# Mutating a minibinder against a carboxymuconolactone decarboxylase family protein

Our target was a protein of the carboxymuconolactone decarboxylase family. Its site combined helices and adjoining loops, with charged side chains, exposed backbone and a small hydrophobic patch.

The target sequence: MTPRIPQLDYAEAGEDVRAAHDEEMRLRGRMTNMKRTLLHSPPALRIYGEWFTLRDQLLPVLGNRAILLFAQAICRASRSRVGASFMQRALIQSGEDPDHLAPTEAETALIALGAALGTDPQSVPDPVWDRVAALYPDKTLVDLTAFAGLMVATNLFTDVVRTEFDPELEPFAVTFPDQAR

The 67-residue starting binder: MAYSGLTPIERYELQDAQENARRAYGADNRTYARAMRELKKFDEENPDADLGDLISKFIEILARLMR

Folding the sequences together gives this model.
């Protein structure tokens, strides 16, 4: 309900924090409520920002839609309202209608893997892993798994600190049956 | 990557304008997604389009789709 860590006020921030804010704005153009919370620790903001670095590594191999479907599968399996809503917004902004998606064979494999990772990474079935591993070289499998790790970490952070829902997410909100968020 | 002629801040400004327009017209996800696809096609066909051009074109597209 109430955030456990207050979002940082730029006007009152020291030089190191303002520099980190300005760099994130230069790199990505936007400060979300999660980023305003991470900003208390510039190293944490930079580390979590490596989600985008890994996304960029995957982009020429998977394509944008596959990455978003994989990430969304992780977020939905984790039951992360913030994460799933960001991925919903990204899908719609990429020109996809989430209610009328027809995943390719590769995307279906990635969705299954994402769901397993978001549910319980110690219980990923060998056939689910093997189906994805048959499609991509080892470098991509490392990038994919590391990206999934940062997606799970992002979901954990926002859930634990009770990040306020960003106002721009409201039209894209994903809700889960036993949650009133 | 879409809108490669824009800086990251400009991409955010476009995104904000698109979402403001969606809110003003009351567009559902399907209509908004279609407007997004049409704007991407326009951008591909008009690589010199700046932020203002893209915002104006998006509003034109969305207004048409909502009629």
């Amino acid at each position: 309900m109430t955030p456990r860590i207050p979002q940082l006020d730029y006007a009152e921030a020291g030089e190191d924090v303002r520099a980190a804010h300005d760099e994130e704005m230069r790199l990505r153009g936007r400060m979300t409520n999660m980023k305003r919370t991470l900003l208390h620790s510039p190293p944490a903001l930079r580390i979590y920002g490596e989600w985008f670095t890994l996304r960029d590594q995957l982009l020429p191999v998977l394509g944008n839609r596959a990455i978003l479907l994989f990430a969304q599968a992780i977020c939905r399996a984790s039951r992360s309202r913030v994460g799933a809503s960001f991925m919903q917004r990204a899908l719609i902004q990429s020109g996809e209608d989430p209610d009328h998606l027809a995943p390719t064979e590769a995307e279906t494999a990635l969705i299954a893997l994402g769901a397993a990772l978001g549910t319980d990474p110690q219980s990923v079935p060998d056939p689910v892993w093997d189906r994805v591993a048959a499609l991509y070289p080892d470098k991509t499998l490392v990038d994919l798994t590391a990206f999934a790790g940062l997606m799970v970490a992002t979901n954990l952070f926002t859930d634990v600190v009770r990040t306020e829902f960003d106002p721009e997410l409201e039209p894209f909100a994903v809700t889960f049956p036993d949650q009133a968020r | 990557m879409a809108y490669s002629g824009l800086t990251p801040i400009e991409r955010y400004e476009l995104q904000d304008a698109q979402e403001n327009a969606r809110r003003a017209y009351g567009a559902d996800n399907r209509t908004y997604a279609r407007a997004m696809r049409e704007l991407k096609k326009f951008d591909e066909e008009n690589p010199d389009a700046d932020l203002g051009d893209l915002i104006s074109k998006f509003i034109e597209i969305l207004a048409r789709l909502m009629r």

At the outset, the binder's first helix lay against target residues L27 to R30, R89 and Q93, while its second covered target I92 to G95, D97 and F172.

Every structure and outcome here came from computation, with nothing measured at the bench. At each step, a script mutated the best design so far, which I'll call the parent sequence.

## Y12P, Q15L, Y32H and M36K

Let's begin with both helices. Binder Y12 rested on target G29 and R30, and Q15 hydrogen-bonded to target R30, R89 and Q93. Binder Y32 touched target I92 and F172, and M36 met target Q93.

Swapping in these mutations was predicted to leave a weaker binder. No reliable pose emerged. Proline may have disturbed the helix, and leucine could not supply glutamine's side-chain hydrogen bonds.

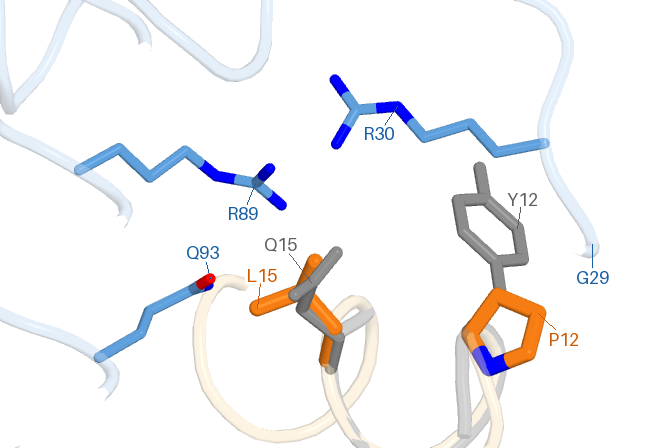
Q15L and Y12P laid onto the parent's pose, with old side chains gray, new ones orange, and target G29, R30, R89 and Q93 blue. Here and below, any dashes link polar atoms that lie close in one sampled model; the description keeps to bonds found in a majority of the models.

## N29V and Y32F

Binder N29 and Y32 both leaned on target I92, the tyrosine also reaching target F172. In this variant, predicted recognition of the target was poorer. Its placement was uncertain, so the contacts offered no explanation.

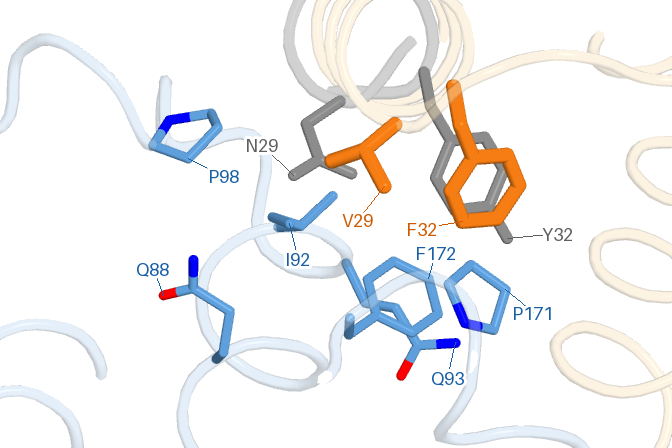
Y32F and N29V beside target I92, Q93 and F172.

## Y12S, Q18M, N29L and M36I

Binder Y12 lay on target G29 and R30, N29 on target I92, and M36 on target Q93, while Q18 had no steady partner. The variant was predicted to bind far better, and became the parent sequence.

S12 hydrogen-bonded to the backbone of target G29 and, through its own backbone, to target R30, which gained a salt bridge with binder D16. L29 reached target I92 and F172, I36 met target Q93 and G95, and M18 only grazed target Q93. Binder Q15 lost target R89. Perhaps serine let the target loop approach while leucine covered the hydrophobic patch, though no mutation was tested alone.

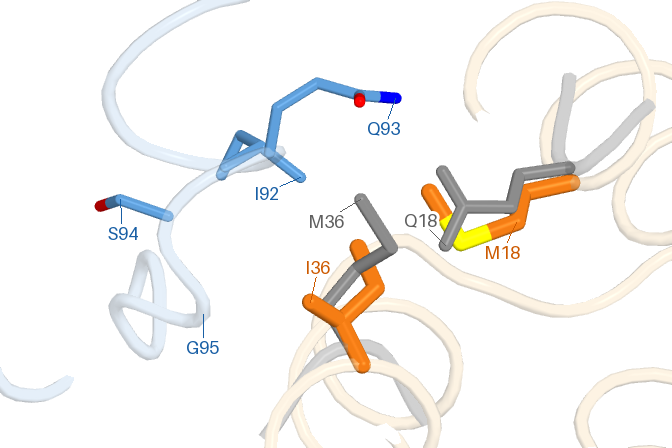
M36I and Q18M beside target I92 to G95.

## M1H, R22K, L29M and K40N

In the new parent, M1 touched target L59, R22 target P171, and L29 the hydrophobic patch. K40 hydrogen-bonded to the backbone of target S94. Together, these mutations appeared to disfavor modelled binding strongly.

M29 kept the patch, but H1 and K22 had no steady partners, N40 only brushed target S94, and binder Y32 lost target F172. Those scattered losses probably added up.

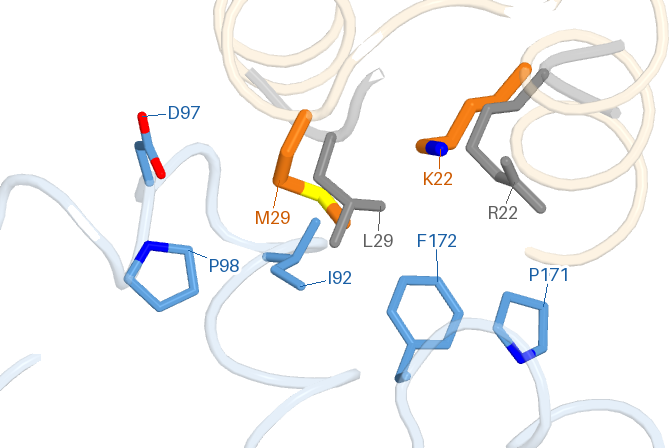
L29M and R22K near target I92, P171 and F172.

## M1Q, S12F, E19K and R22M

Binder M1 and R22 touched target L59 and P171, respectively, and S12 held the target's G29 loop. E19 paired with target R89 and contacted target Q93 and F172. These swaps were predicted to leave a much weaker binder.

No dependable pose remained. Lysine may have repelled target R89, and phenylalanine may have crowded the loop.

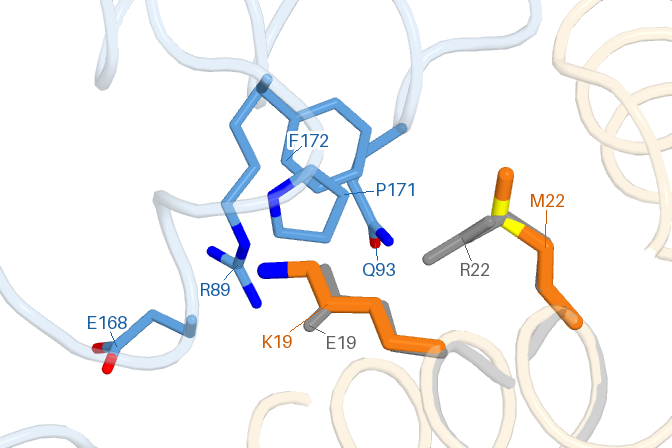
E19K and R22M laid onto the parent's pose, near target R89, Q93 and P171.

## Q15N and R30I

Binder Q15 rested on target Q93. The binder's own R30 formed a salt bridge with target D97 and touched target H100. Computed recognition was poorer in this variant.

N15 kept its contact, but I30 scarcely reached target D97, and binder Y32 lost a hydrogen bond to target Q93. Losing the charge pair was a plausible cause.

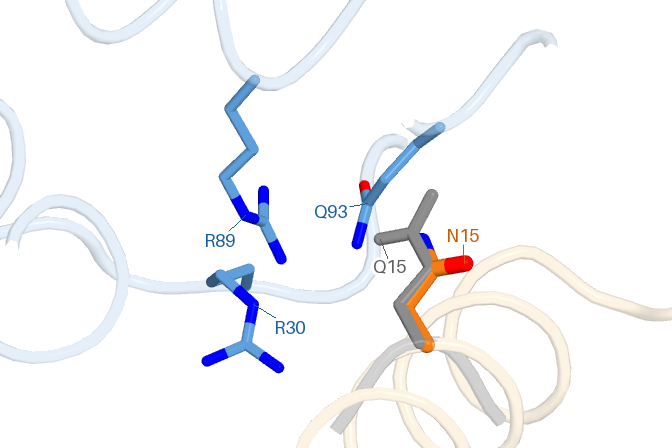
Q15N beside target R30, R89 and Q93.

## I9E, S12A, D16Q and E19Q

Binder I9 touched target M25, S12 held the target's G29 loop, and D16 and E19 paired with target R30 and R89, respectively. The variant was expected to bind far worse.

It found no convincing pose, perhaps because both acids facing the target's arginines had been neutralized and the serine hydroxyl was gone.

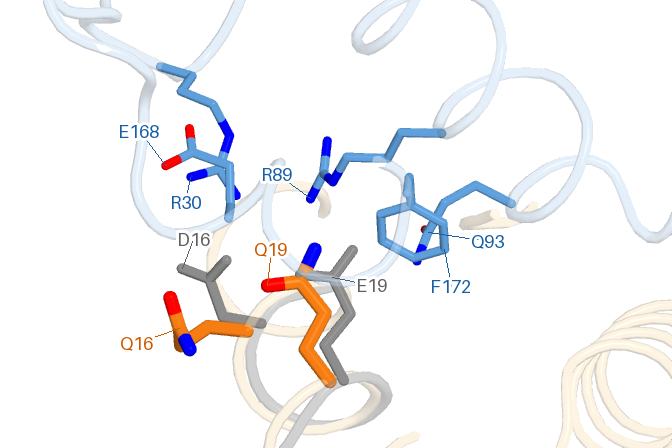
E19Q and D16Q laid onto the parent's pose, near target R30, R89 and Q93.

## E19H, L29N, R30K and I36L

Binder E19 paired with target R89, and binder R30 with target D97. L29 covered the hydrophobic patch, and I36 lay on target Q93 and G95. As a group, the mutations appeared to cut predicted binding sharply.

The pose was unresolved. Removing an acid and putting a polar amide against the patch could both have contributed.

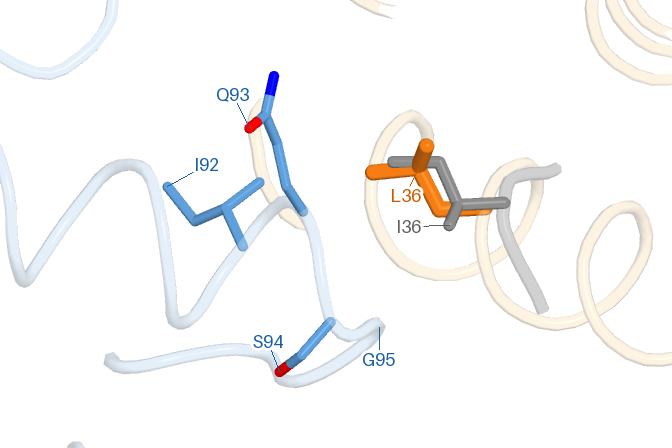
I36L beside target I92 to G95.

## R30H and I36K

On the second helix, binder R30 met target D97 and H100, and I36 met target Q93 and G95. Swapping in this pair left a weaker binder in the prediction.

The binder adopted a different pose, where neither new residue made steady contact. The original side chains may have helped seat this helix.

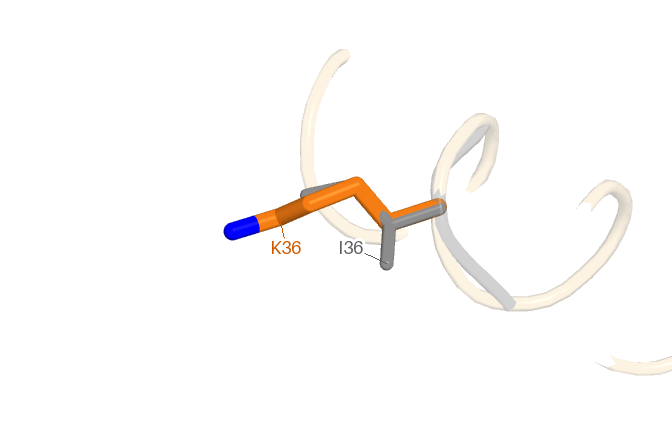
I36K with the old binder laid onto the new pose, and no target residue near enough to draw.

## P8F, I9T, D16R and R37N

Binder P8 sat on target L27 and R28, and I9 on target M25. D16 paired with target R30, while R37 hydrogen-bonded to the backbone of target G95. Modelled recognition was far poorer.

No trustworthy pose emerged. Placing arginine opposite a target arginine was one likely problem.

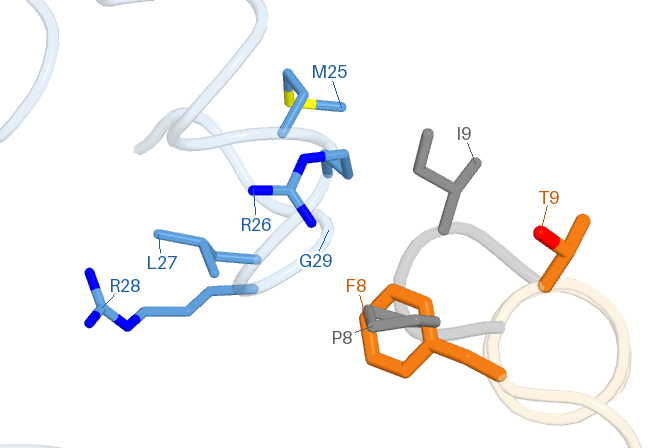
P8F and I9T beside target M25 to G29.

## E19D and R22M

Binder E19 engaged target R89, Q93 and F172, and R22 rested on target P171. The variant was predicted to bind better, and both mutations passed into the parent sequence.

D19 kept glutamate's contacts, and M22 touched both target P171 and F172. Binder R23 gained target P171, K40 settled against target S94, and the Q15 backbone hydrogen-bonded to target Q93. The shorter acid may have drawn the helix closer, with methionine suiting the nonpolar surface.

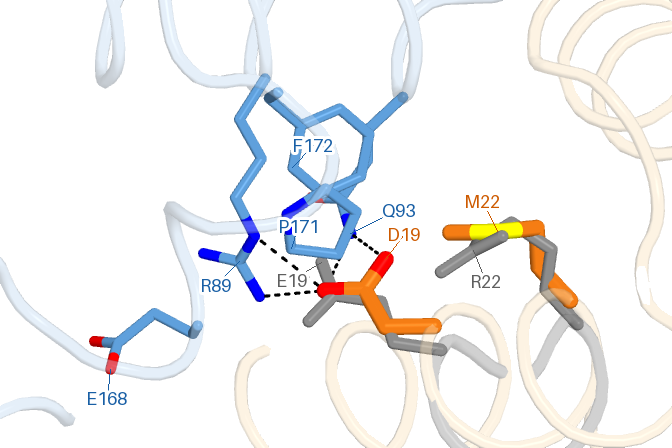
E19D and R22M near target R89, Q93, P171 and F172.

## D19E and R37K

Binder D19 now paired with target R89, and R37 still held the backbone of target G95. Taken together, the mutations appeared strongly unfavorable to computed binding.

E19 kept its partners, but K37 lost the hydrogen bond, and the contacts just gained by binder Q15, M22 and R23 disappeared. Both charges were conserved, so side-chain length and shape probably mattered.

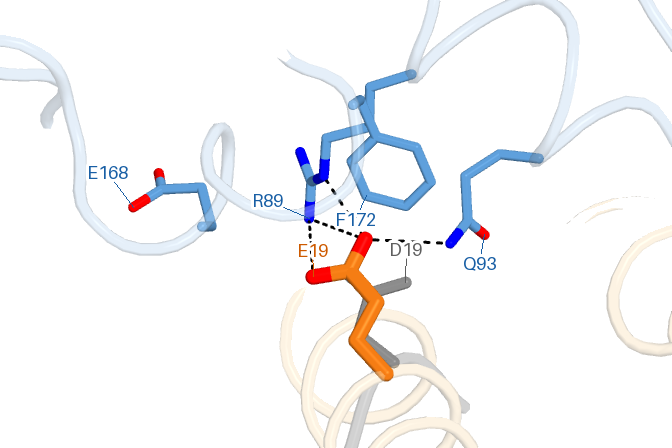
D19E beside target R89, Q93 and F172.

## I9T, D19N, R23Q and I36A

Binder I9 touched target M25, D19 target R89, R23 target P171, and I36 target Q93 and G95. These replacements were expected to leave a weaker binder.

N19 kept target Q93 and F172 but lost the salt bridge, and binder D16 lost its own bridge to target R89. T9, Q23 and A36 all made sparser contact. Lost charge and looser packing could each explain the decline.

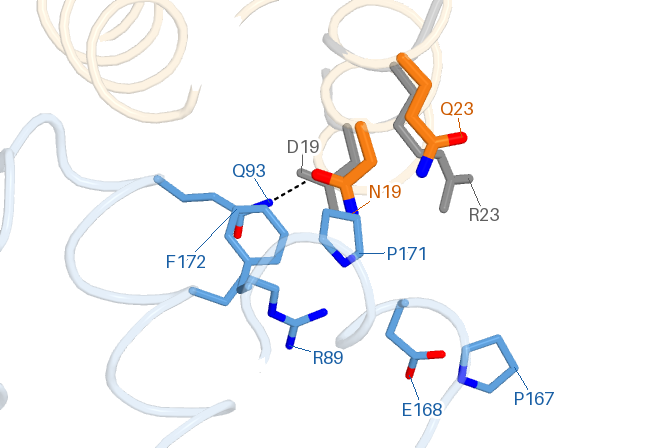
D19N and R23Q near target R89, Q93, P171 and F172.

## D16E and K40R

Binder D16 bridged target R30 and R89, and K40 hydrogen-bonded to the backbone of target S94. In this variant, predicted recognition was much poorer.

E16 only skimmed target R89, R40 only skimmed target Q93 and S94, and binder S12 lost its bond to target R30. The longer side chains apparently fitted poorly despite their unchanged charges.

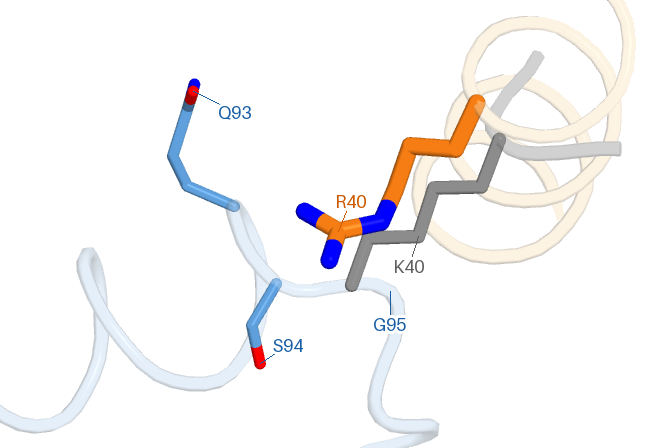
K40R beside target Q93, S94 and G95.

## D19W and M22L

Binder D19 held target R89 and Q93, while M22 covered target P171 and F172. The variant was computed to bind far worse.

W19 lay on target P171 and F172 without the acid's polar bonds, and L22 had no steady contact. The bulky ring may have displaced its neighbors while leaving target R89 without its acidic partners.

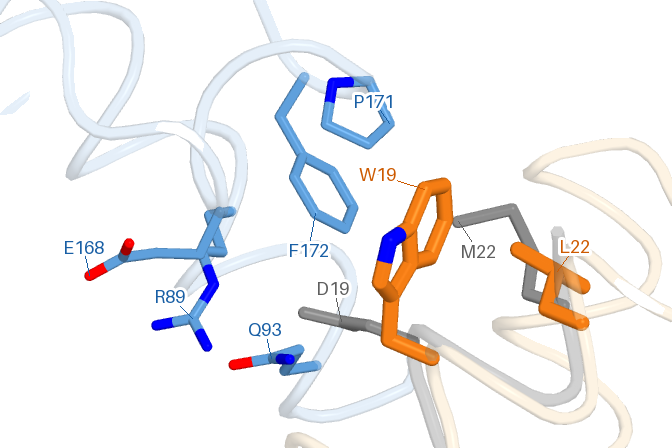
D19W and M22L near target R89, P171 and F172.

## Q15E, A33Q, I36L and R37L

Binder Q15 touched target Q93, while binder A33, I36 and R37 surrounded target G95. In combination, the mutations appeared to disfavor predicted binding heavily.

Yet E15 gained salt bridges to target R30 and R89, and Q33 hydrogen-bonded to the backbone of target E96. Those gains were seemingly outweighed: L36 and L37 largely let go of target G95, and binder M22, R23 and R30 lost packing.

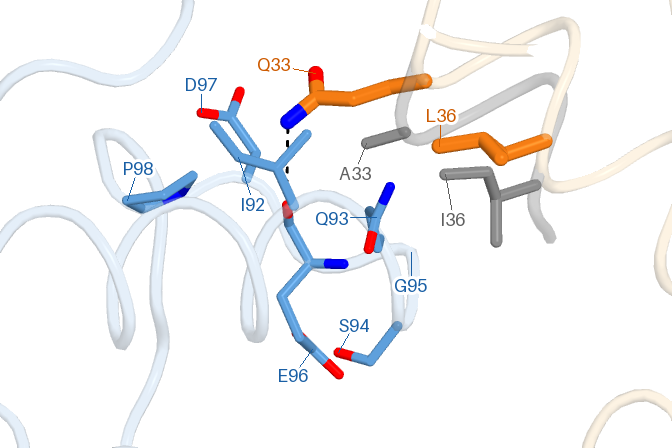
A33Q and I36L beside target I92 to P98.

## S12Y, D19E, L29N and I36M

Binder S12 held the target's G29 loop, D19 target R89, L29 the hydrophobic patch, and I36 target Q93 and G95. Restoring the starting residues was predicted to leave a far weaker binder.

No clear pose emerged, consistent with these positions having jointly supported the earlier gains.

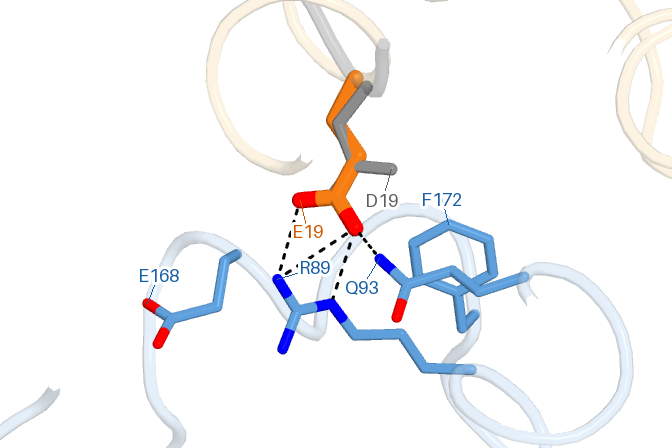
D19E near target R89, Q93 and F172.

## The resulting design and what the target wanted

The best design came from the E19D and R22M step, and also carried Y12S, Q18M, N29L and M36I. Its interface was confidently modelled, and its predicted binding was far better than the start's.

Its sequence: MAYSGLTPIERSELQDAMDNAMRAYGADLRTYARAIRELKKFDEENPDADLGDLISKFIEILARLMR

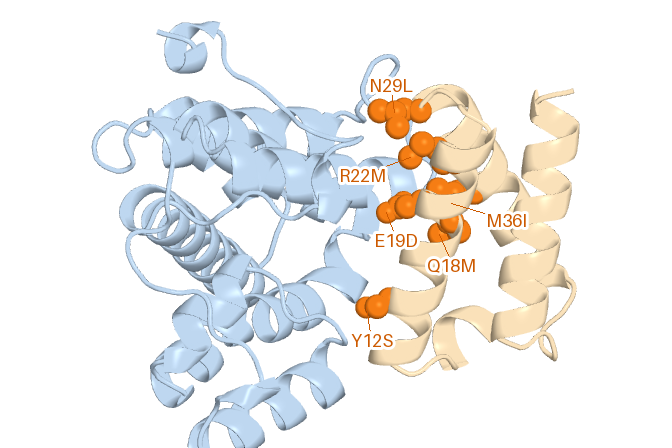
The whole complex, with the target pale blue, the binder pale orange and side chains changed from the start as orange spheres.

So what should you take away? Mutations always came in groups, so these preferences are inferences.

On the binder's first helix, the predictions favored small, hydrogen-bonding S12 against the target's G29 loop, and short acids at 16 and 19 facing the target's arginines, R30 and R89. Nonpolar contacts flanked them: binder P8 and I9 near target M25 to R28, and binder M22 on target P171 and F172.

On the second helix, they favored hydrophobic L29 and aromatic Y32 on target I92 and F172, and branched I36 on target Q93 and G95. They also favored keeping binder R30 beside target D97, with binder R37 and K40 donating hydrogen bonds to the target backbone at G95 and S94.

The predictions went against variants that neutralized, reversed or lengthened those acids, put bulk at binder position 12, or made 29 or 36 polar. They also went against replacing the residues that held the target's backbone, even when the charge stayed the same.